# Reviewing an antibody Fv against a DUF3263 domain-containing protein from Microbacterium

This site poses a problem of mixed chemistry. Its helices carry many arginines, which call for acidic partners, but glutamates sit among them and would repel the same acids. Between the charges lie small greasy patches that need well-fitted nonpolar or aromatic side chains. A binder has to satisfy all three at once.

Structures and outcomes here are both computed: every change in binding is a prediction, and none has been measured.

Target sequence: MPLDERSRALLDFESRWTGHTARKEEAVRSELSLTPARYYQVLGRLIETADALAYDPVLVHRLRRVRDSRRRGRAAGVGNRSGAALSGTAGLPGAAG

Starting design, heavy and light variable domains: VH: EVQLLESGGGLVQPGGSLRLSCAASGFTSIFGIMSWVRQAPGKGLEWVSAIYEIDDSTYYADSVKGRFTISRDNSKNTLYLQMNSLRAEDTAVYYCAKFIYSNTYWGQGTLVTVSS VL: DIQMTQSPSSLSASVGDRVTITCRASQSIDDWLNWYQQKPGKAPKLLIYAISRLQSGVPSRFSGSGSGTDFTLTISSLQPEDFATYYCQQLDDNDIITFGQGTKVEIK

This is the structural model for those sequences.
């Protein structure tokens, strides 16, 4: 349990939200003081850590699978942006808590 | 009650160094952007540097890159700006600020004067 | 970096006048666009956040509008306490905070 308070709060926030809606994005701004783009960049880095996996393995495994699916869809293009892989209005499974 | 209190300003010769501190208290949110914003006499506001509370990532204006370092202590109640290789154009009032989406909190400012 | 260009850089106006200050971003920005008032010797005061949302305690004669690259602060009927310098400010997706150069509003 070395995951710090802010990282736990971020994962708990992601666990609470059930969709990729304007409502979630408004909550990202108002509760976390982040742009949605920045939120997904931070989340994308956080889910790569062993500490995040230990804290919420179900959520982190699910988010990693979504990231991997989007990376395969973009494989013809070069490069990977971790935050971008988790963003979108496509109804990410991670919000189905 | 939210409070930001800067200290460490003063007179320093060109090429010198100075460390600014900002004591933060009364904040309930652990998120936001801690920043230094300066204002030269008779001039506008200039953002200098920021540290994001979410991940401690740091960002700098081009005018200070390589010379200034922003940091926070382990308690995360104090923000610092280490200023090295100071120049006359760094003379300004330095504000500590915390940016959140629906508000911006400011300290009272601390004066840094760089003069021979 | 996104550049924020304010205009005018200064203006003279009388009590009761309608005042409009514009801020233009060099590229489209998110809705994290703020307006501040600053009086001599004081820290800036937030007036408007998120383009058009009035901060608590700020009189309703202040309003903000705009989208994309073009943003406006309006004072519908200038009061004696409104003579000050006004700044726009944005946060972009590259985590850079940028202020406009300021607009000084002076008594005519």
């Amino acid at each position: 349990m070395p995951l710090d308070e802010r990282s736990r709060a971020l994962l708990d926030f992601e666990s609470r939200w059930t969709g990729h809606t304007a409502r979630k994005e408004e909550a990202v701004r108002s509760e976390l003081s982040l742009t949605p783009a920045r939120y997904y960049q931070v989340l994308g880095r956080l889910i790569e850590t062993a500490d995040a996996l230990a804290y919420d393995p179900v959520l982190v495994h699910r988010l990693r699978r979504v990231r991997d699916s989007r990376r395969r869809g973009r494989a013809a293009g070069v490069g990977n942006r971790s935050g971008a892989a988790l963003s979108g209005t496509a109804g990410l499974p991670g919000a189905a808590g | 009650e939210v409070q930001l209190l800067e200290s460490g300003g003063g007179l320093v010769q060109p090429g010198g160094s100075l460390r600014l501190s900002c004591a933060a208290s009364g904040f309930t949110s652990i998120f936001g952007i801690m920043s230094w914003v300066r204002q030269a006499p008779g001039k506008g506001l200039e953002w200098v540097s920021a540290i994001y509370e979410i991940d401690d990532s740091t960002y700098y204006a081009d005018s200070v890159k390589g010379r200034f370092t922003i940091s926070r202590d382990n308690s995360k109640n104090t923000l610092y700006l280490q200023m090295n290789s100071l120049r006359a154009e760094d003379t300004a009032v330095y504000y500590c600020a915390k940016f959140i989406y629906s508000n911006t909190y400011w300290g009272q400012g601390t004066l840094v004067t760089v003069s021979s | 970096d996104i550049q924020m260009t304010q205009s005018p850089s200064s203006l003279s106006a009388s009590v009761g006048d309608r005042v409009t200050i514009t801020c233009r971003a060099s590229q489209s920005i998110d809705d994290w666009l703020n307006w501040y008032q600053q009086k001599p010797g004081k820290a800036p005061k937030l007036l408007i956040y998120a383009i058009s949302r009035l901060q608590s305690g700020v009189p309703s004669r202040f309003s903000g509008s705009g989208s994309g690259t073009d943003f406006t602060l309006t004072i519908s009927s200038l009061q004696p306490e409104d003579f000050a310098t006004y700044y726009c400010q944005q946060l972009d997706d590259n985590d850079i905070i940028t202020f406009g150069q300021g607009t000084k509003v002076e008594i005519k």

Residues are numbered sequentially along each chain, not by an antibody scheme. On the target, the positive charge comes from R6, R29, R38 and R45, and the negative from E5, E26 and E31. A9, L10, L32, L34 and V42 supply the greasy surface, and S33 and T35 lie in a loop beside it. Each variant below is compared with the working design, meaning the best design so far.

## Trial 1: heavy Y101V

In terms of predicted binding, heavy Y101V is a large step backward from the working design, which stays as it is. Heavy Y101, in CDR-H3, rests against target R29 and S30, and its backbone hydrogen-bonds to S33. With V101 the model no longer places this residue reliably. Valine is smaller and has no aromatic ring, so it probably cannot cover the same surface.

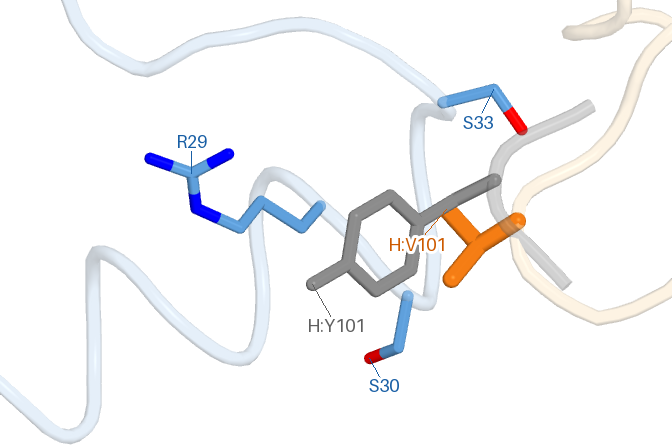
Heavy Y101V beside target R29, S30 and S33, with the old side chain gray, the new one orange and the target's residues blue. Here and below, any dashes link polar atoms that lie close in one sampled model; only those that persist from model to model count as bonds in the text.

## Trial 2: heavy D55H

The heavy D55H variant's predicted binding to the target underperforms the working design, and the mutation is dropped. Heavy D55, in CDR-H2, forms salt bridges with target R38 and R45. H55 has no dependable placement in the model. The likely reason is charge: histidine brings no negative charge to set against two arginines.

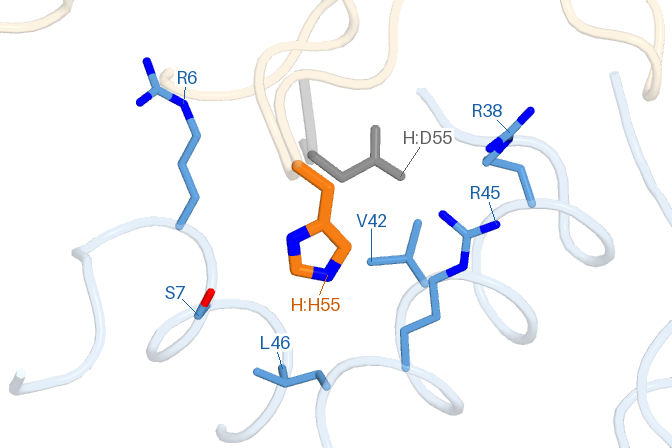
Heavy D55H, shown with target residues including R38, V42 and R45.

## Trial 3: heavy Y59M

Once heavy Y59M is introduced, the binder is predicted to become neither tighter nor weaker, and the working design keeps its tyrosine. Heavy Y59, in CDR-H2, hydrogen-bonds to target R38, while M59 only grazes that arginine. Elsewhere, heavy I54 gains contact with R6. That new nonpolar contact may offset the lost hydrogen bond.

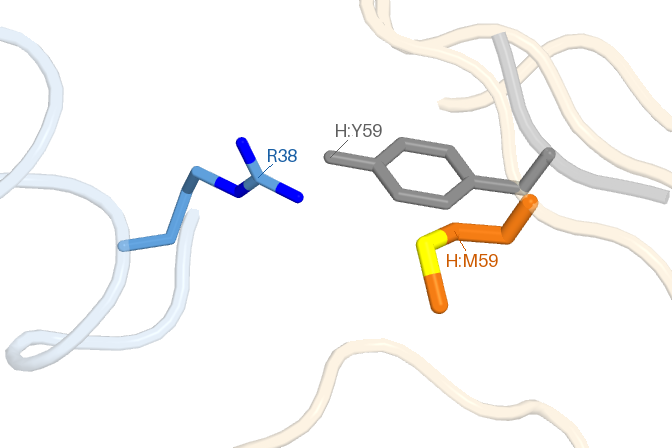
Heavy Y59M next to target R38.

## Trial 4: heavy E53D

In this model, heavy E53D appears to leave the binder better at binding the target, and D53 is carried forward. The position is in CDR-H2, and its backbone hydrogen-bonds to target R6 both before and after the change. The mutation keeps the negative charge on a shorter side chain, but the contacts themselves do not explain the predicted gain.

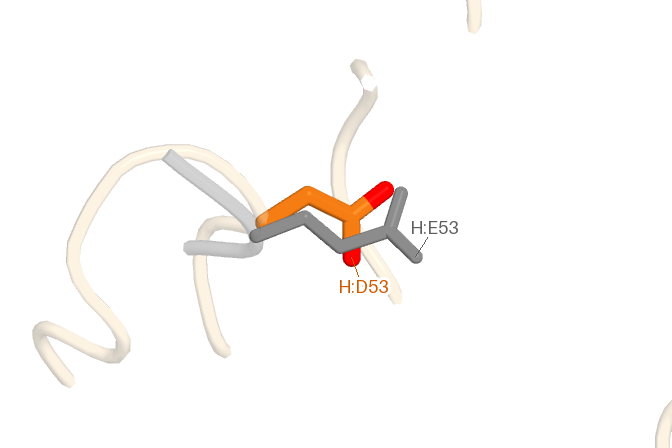
Heavy E53D, with no target residue close enough to be drawn.

## Trial 5: heavy F31V / heavy I100E / light D93H

In terms of predicted binding, this triple variant is a step backward from the working design, and none of its mutations is kept. In CDR-H1, heavy F31 lies against target A9 and L32, whereas V31 reaches only L32. In CDR-H3, heavy position 100 merely brushes S33 with either residue. In CDR-L3, light D93 lightly touches T35 and R38, and H93 has no lasting contact. The smaller valine may cover less greasy surface, but the three effects cannot be separated.

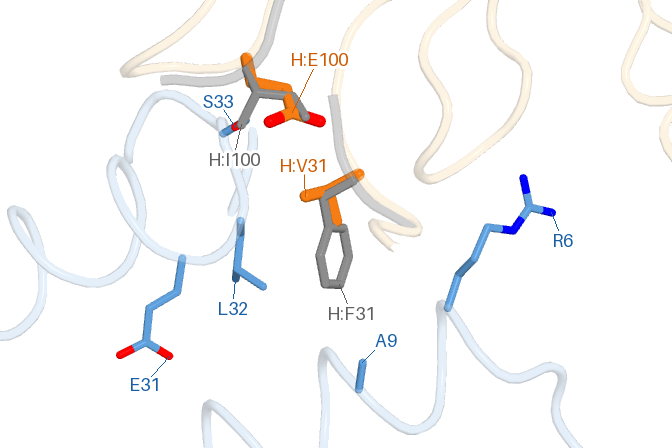
Heavy F31V and heavy I100E, shown with target residues including A9, L32 and S33.

## Trial 6: heavy D55P

The heavy D55P variant's predicted binding falls far short of the working design, so D55 stays. In the working design, heavy D55 forms a salt bridge with target R45. P55 sits against V42 instead. Nearby, heavy D53 exchanges its backbone hydrogen bond to R6 for a salt bridge and side-chain contact with the same residue, and heavy I54 loses L34. An uncharged proline cannot replace the pairing with R45, which probably accounts for part of the loss.

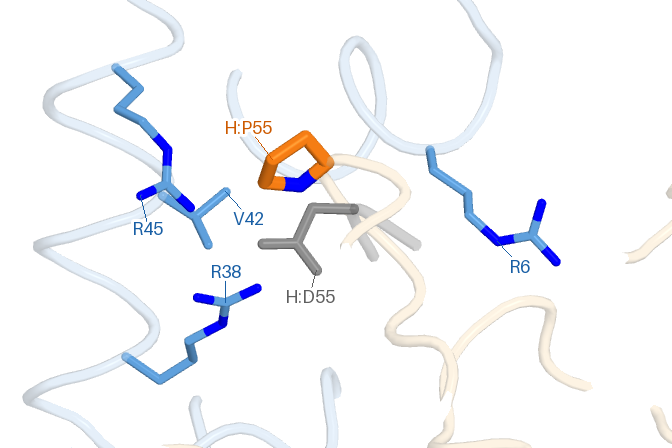
Heavy D55P among target R6, R38, V42 and R45.

## Trial 7: heavy I100L / heavy N103E / light D30S

Once heavy I100L, heavy N103E and light D30S are introduced together, the binder is predicted to become tighter, and all three are carried forward. In CDR-H3, heavy position 100 grazes target S33 before and after, and heavy position 103 has no lasting contact in either form. In CDR-L1, light D30 lightly touches R29 and T35, and S30 keeps only the touch on R29. These small differences do not explain the gain, nor do they show which mutation matters.

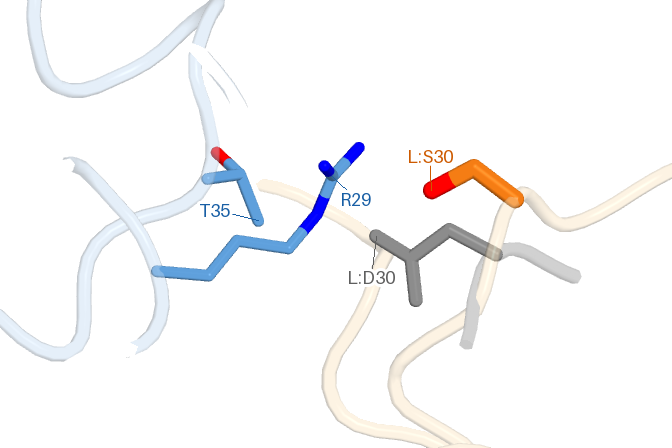
Light D30S near target R29 and T35.

## Trial 8: heavy D55Y / heavy L100F / heavy Y101R

In this model, the combination appears to leave the binder far worse at binding the target, and the working design is unchanged. It starts with heavy D55 bridged to target R45, heavy L100 brushing S33, and heavy Y101 against R29, S30 and S33 with a backbone hydrogen bond to S33. None of the three replacements is placed reliably. Two of them are unfavorable on charge alone: Y55 gives up an acid beside R45, and R101 brings a positive charge towards R29. The variant does not show how much each contributes.

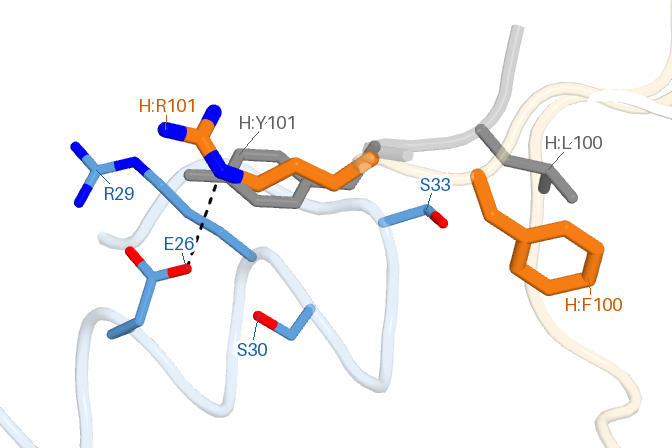
Heavy Y101R and heavy L100F, shown with target E26, R29, S30 and S33.

## Trial 9: heavy G32N / heavy I54L / light R53Q

In terms of predicted binding, this trio is a large step backward from the working design, and all three are dropped. The binder also shifts on the target. Heavy G32, in CDR-H1, loses its light touch on L32 and S33 when it becomes asparagine. Heavy I54, in CDR-H2, contacts R6, L34 and V42 and hydrogen-bonds to R6 through its backbone; L54 reaches L10 but loses L34 and that hydrogen bond. Light R53, in CDR-L2, has a salt bridge with E26 that uncharged Q53 cannot form. That lost charge pair may contribute, though the mutations are not tested apart.

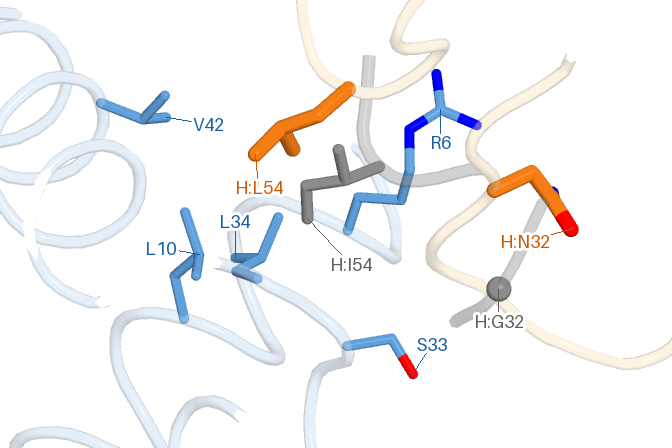
Heavy I54L and heavy G32N, shown with target residues including R6, L10, L34 and V42.

## Trial 10: heavy F31G

The heavy F31G variant's predicted binding parallels the working design, which keeps its phenylalanine. Heavy F31 covers target A9 and L32, while G31, with no side chain to speak of, only skims L32 and S33. Heavy I30 lets go of E5 and settles against L32, and light N94 loses its backbone hydrogen bond to R38. Isoleucine's nonpolar contact with L32 may make up for the missing ring.

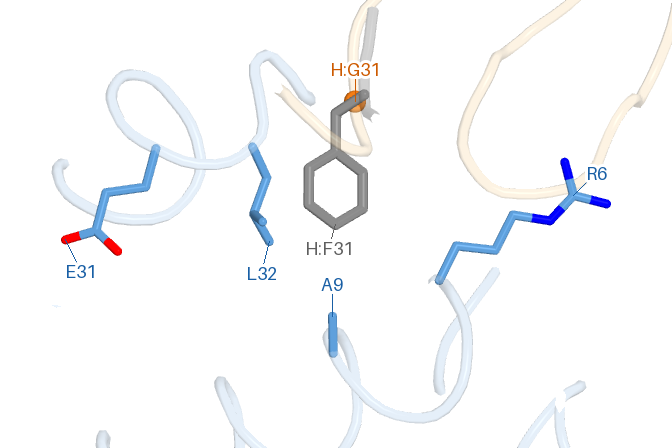
Heavy F31G beside target residues including A9 and L32.

## Trial 11: heavy I30W / heavy F31Y / heavy D56E

Once these three mutations are introduced, the binder is predicted to become far weaker, and none is kept. Heavy W30 holds the contacts that I30 makes with target E5 and R6, and adds A9. Heavy Y31 keeps L32 but trades A9 for E31. Heavy E56, in CDR-H2, preserves the salt bridge that D56 makes with R6. On paper little is lost, so the contacts do not explain the result. The added bulk of tryptophan may be hard to accommodate, but that remains a guess.

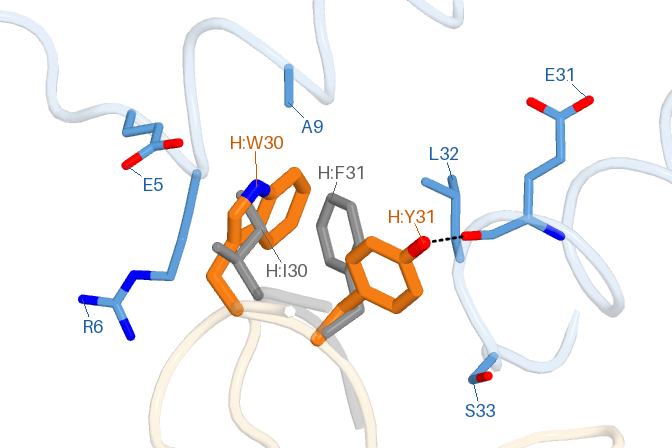
Heavy F31Y and heavy I30W, shown with target residues including E5, R6, A9 and E31.

## Trial 12: heavy F31Y / heavy Y59K / heavy Y101S

In this model, the set appears to leave the binder far worse at binding the target, and the working design stands. Heavy F31 begins against target A9 and L32, heavy Y59 contacts and hydrogen-bonds to R38, and heavy Y101 covers R29, S30 and S33. None of the new side chains has a trustworthy position. S101 is too small to replace a tyrosine's surface, and K59 puts a positive charge near R38. Either could hurt, and the variant cannot separate them.

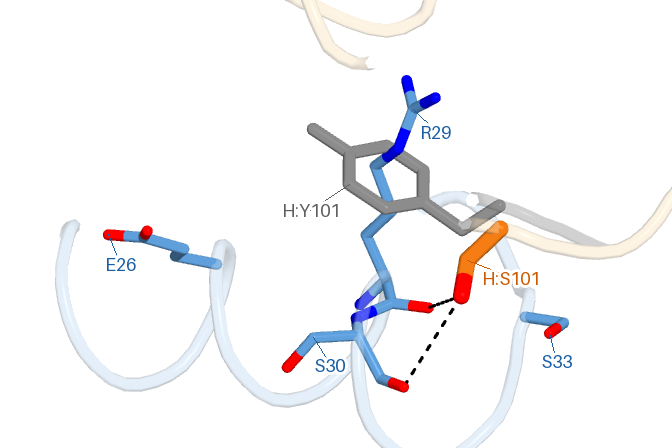
Heavy Y101S beside target E26, R29, S30 and S33.

## Trial 13: light D31A

In terms of predicted binding, light D31A is an improvement over the working design, and A31 is carried forward. Light D31, in CDR-L1, has a salt bridge with target R29 but also sits close to E26, which carries the same negative charge. A31 keeps contact with R29 and gives up the salt bridge. Relief from the repulsion at E26 probably outweighs that loss.

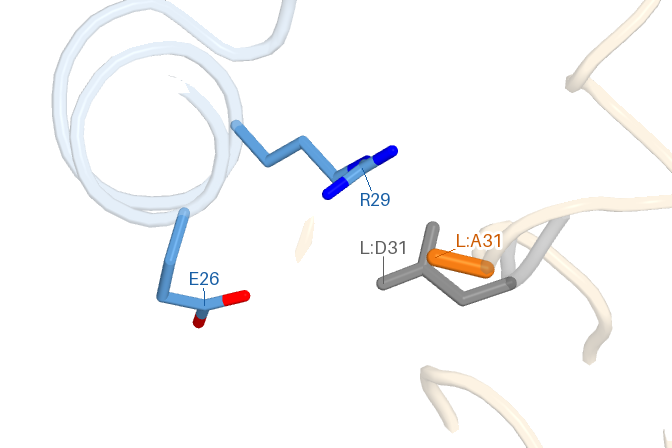
Light D31A between target E26 and R29.

## Trial 14: light L91P

The light L91P variant's predicted binding falls far below the working design, and L91 is retained. This CDR-L3 residue just grazes target T35, as does its replacement. The changes lie around it: light W32 gains L34 and T35, and light D95 gains a salt bridge with R38, while heavy Y101 loses S33, light A31 loses R29, and light N94 loses its backbone hydrogen bond to R38. With gains and losses mixed, the contacts do not settle the cause.

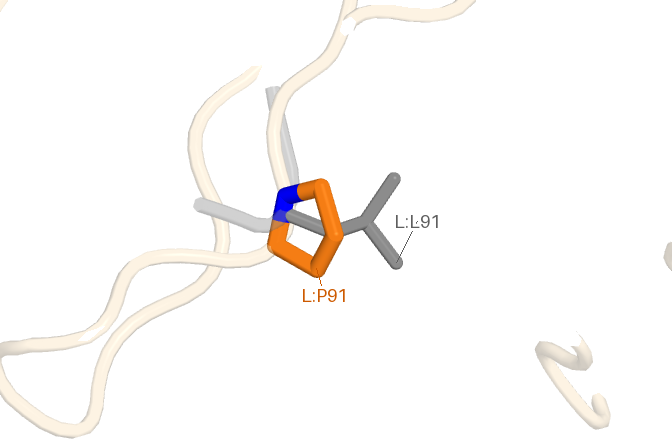
Light L91P, with no target residue close enough to be drawn.

## Trial 15: heavy L100Y

Once heavy L100Y is introduced, the binder is predicted to become neither tighter nor weaker, and the working design keeps L100. Leucine and tyrosine both do no more than brush target S33. With so little contact at stake, a change of size and polarity here probably has little to act on.

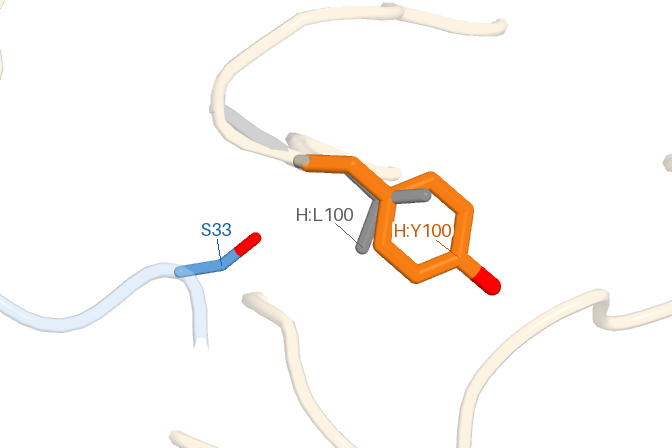
Heavy L100Y near target S33.

## Trial 16: light W32F

In this model, light W32F appears to leave the binder far worse at binding the target, so W32 stays. Light W32, in CDR-L1, rests against target S33, whereas F32 spreads over R29, S33, L34 and T35. Around it, heavy Y52 moves from R38 to L34, heavy Y59 loses its side-chain contact with R38, and heavy Y101 loses S33. Heavy D55 and heavy S57 both gain bonds to R38. Phenylalanine is the smaller aromatic and may not support the same arrangement, though its own contacts would not suggest a loss.

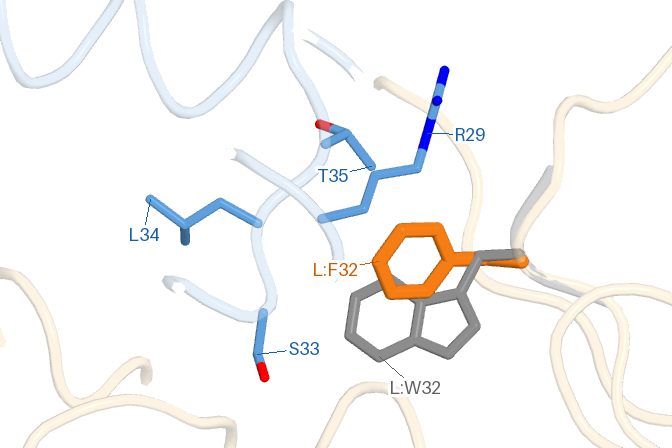
Light W32F beside target R29, S33, L34 and T35.

## The best design

The best design overall is the working design after light D31A. It carries heavy E53D, I100L and N103E with light D30S and D31A, and is predicted to bind far better than the starting design.

Final design, heavy and light variable domains: VH: EVQLLESGGGLVQPGGSLRLSCAASGFTSIFGIMSWVRQAPGKGLEWVSAIYDIDDSTYYADSVKGRFTISRDNSKNTLYLQMNSLRAEDTAVYYCAKFLYSETYWGQGTLVTVSS VL: DIQMTQSPSSLSASVGDRVTITCRASQSISAWLNWYQQKPGKAPKLLIYAISRLQSGVPSRFSGSGSGTDFTLTISSLQPEDFATYYCQQLDDNDIITFGQGTKVEIK

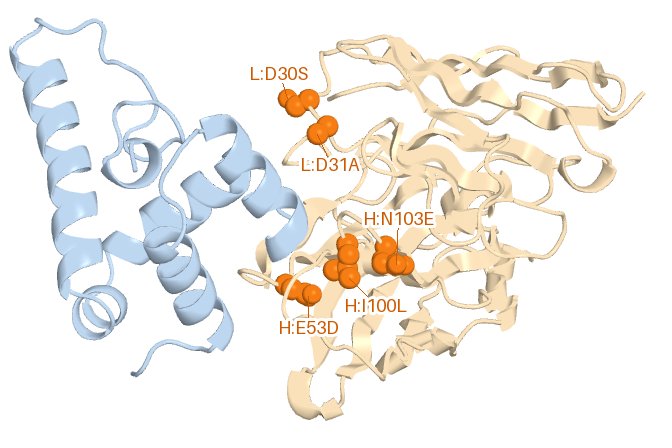
The whole final complex, with the target pale blue, the binder pale orange and the side chains that differ from the start as orange spheres.

## What this target wants from a binder

The predictions favor a large aromatic at two positions. Heavy Y101 covers R29, S30 and S33; valine alone is costly there, and arginine and serine each appear in combinations that fail badly. Light W32 should stay tryptophan, since even phenylalanine costs a great deal.

They also favor acids where arginines stand clear of glutamates. Heavy D55, facing R45, is the best supported: histidine and proline both lose on their own. Heavy D56 pairs with R6, but its only replacement is tested in company. At heavy 53, aspartate is preferred to glutamate for reasons the contacts do not show. Near E26 the rule reverses: light position 31 does better as a small neutral alanine, and light R53 makes a sensible partner for that glutamate, though its loss is never isolated.

Heavy I30 and I54 supply nonpolar contact, but their replacements are tested only in combinations, so keeping them is the cautious choice. Some positions are more forgiving. Heavy 31 accepts glycine and heavy 59 accepts methionine without a predicted penalty, while heavy 100 accepts leucine or tyrosine.

What to avoid is adding positive charge beside R29 or R38, removing the acid at heavy 55, placing proline at light 91, and trusting a longer contact list on its own. Light W32F gains contacts and is still predicted to bind far worse.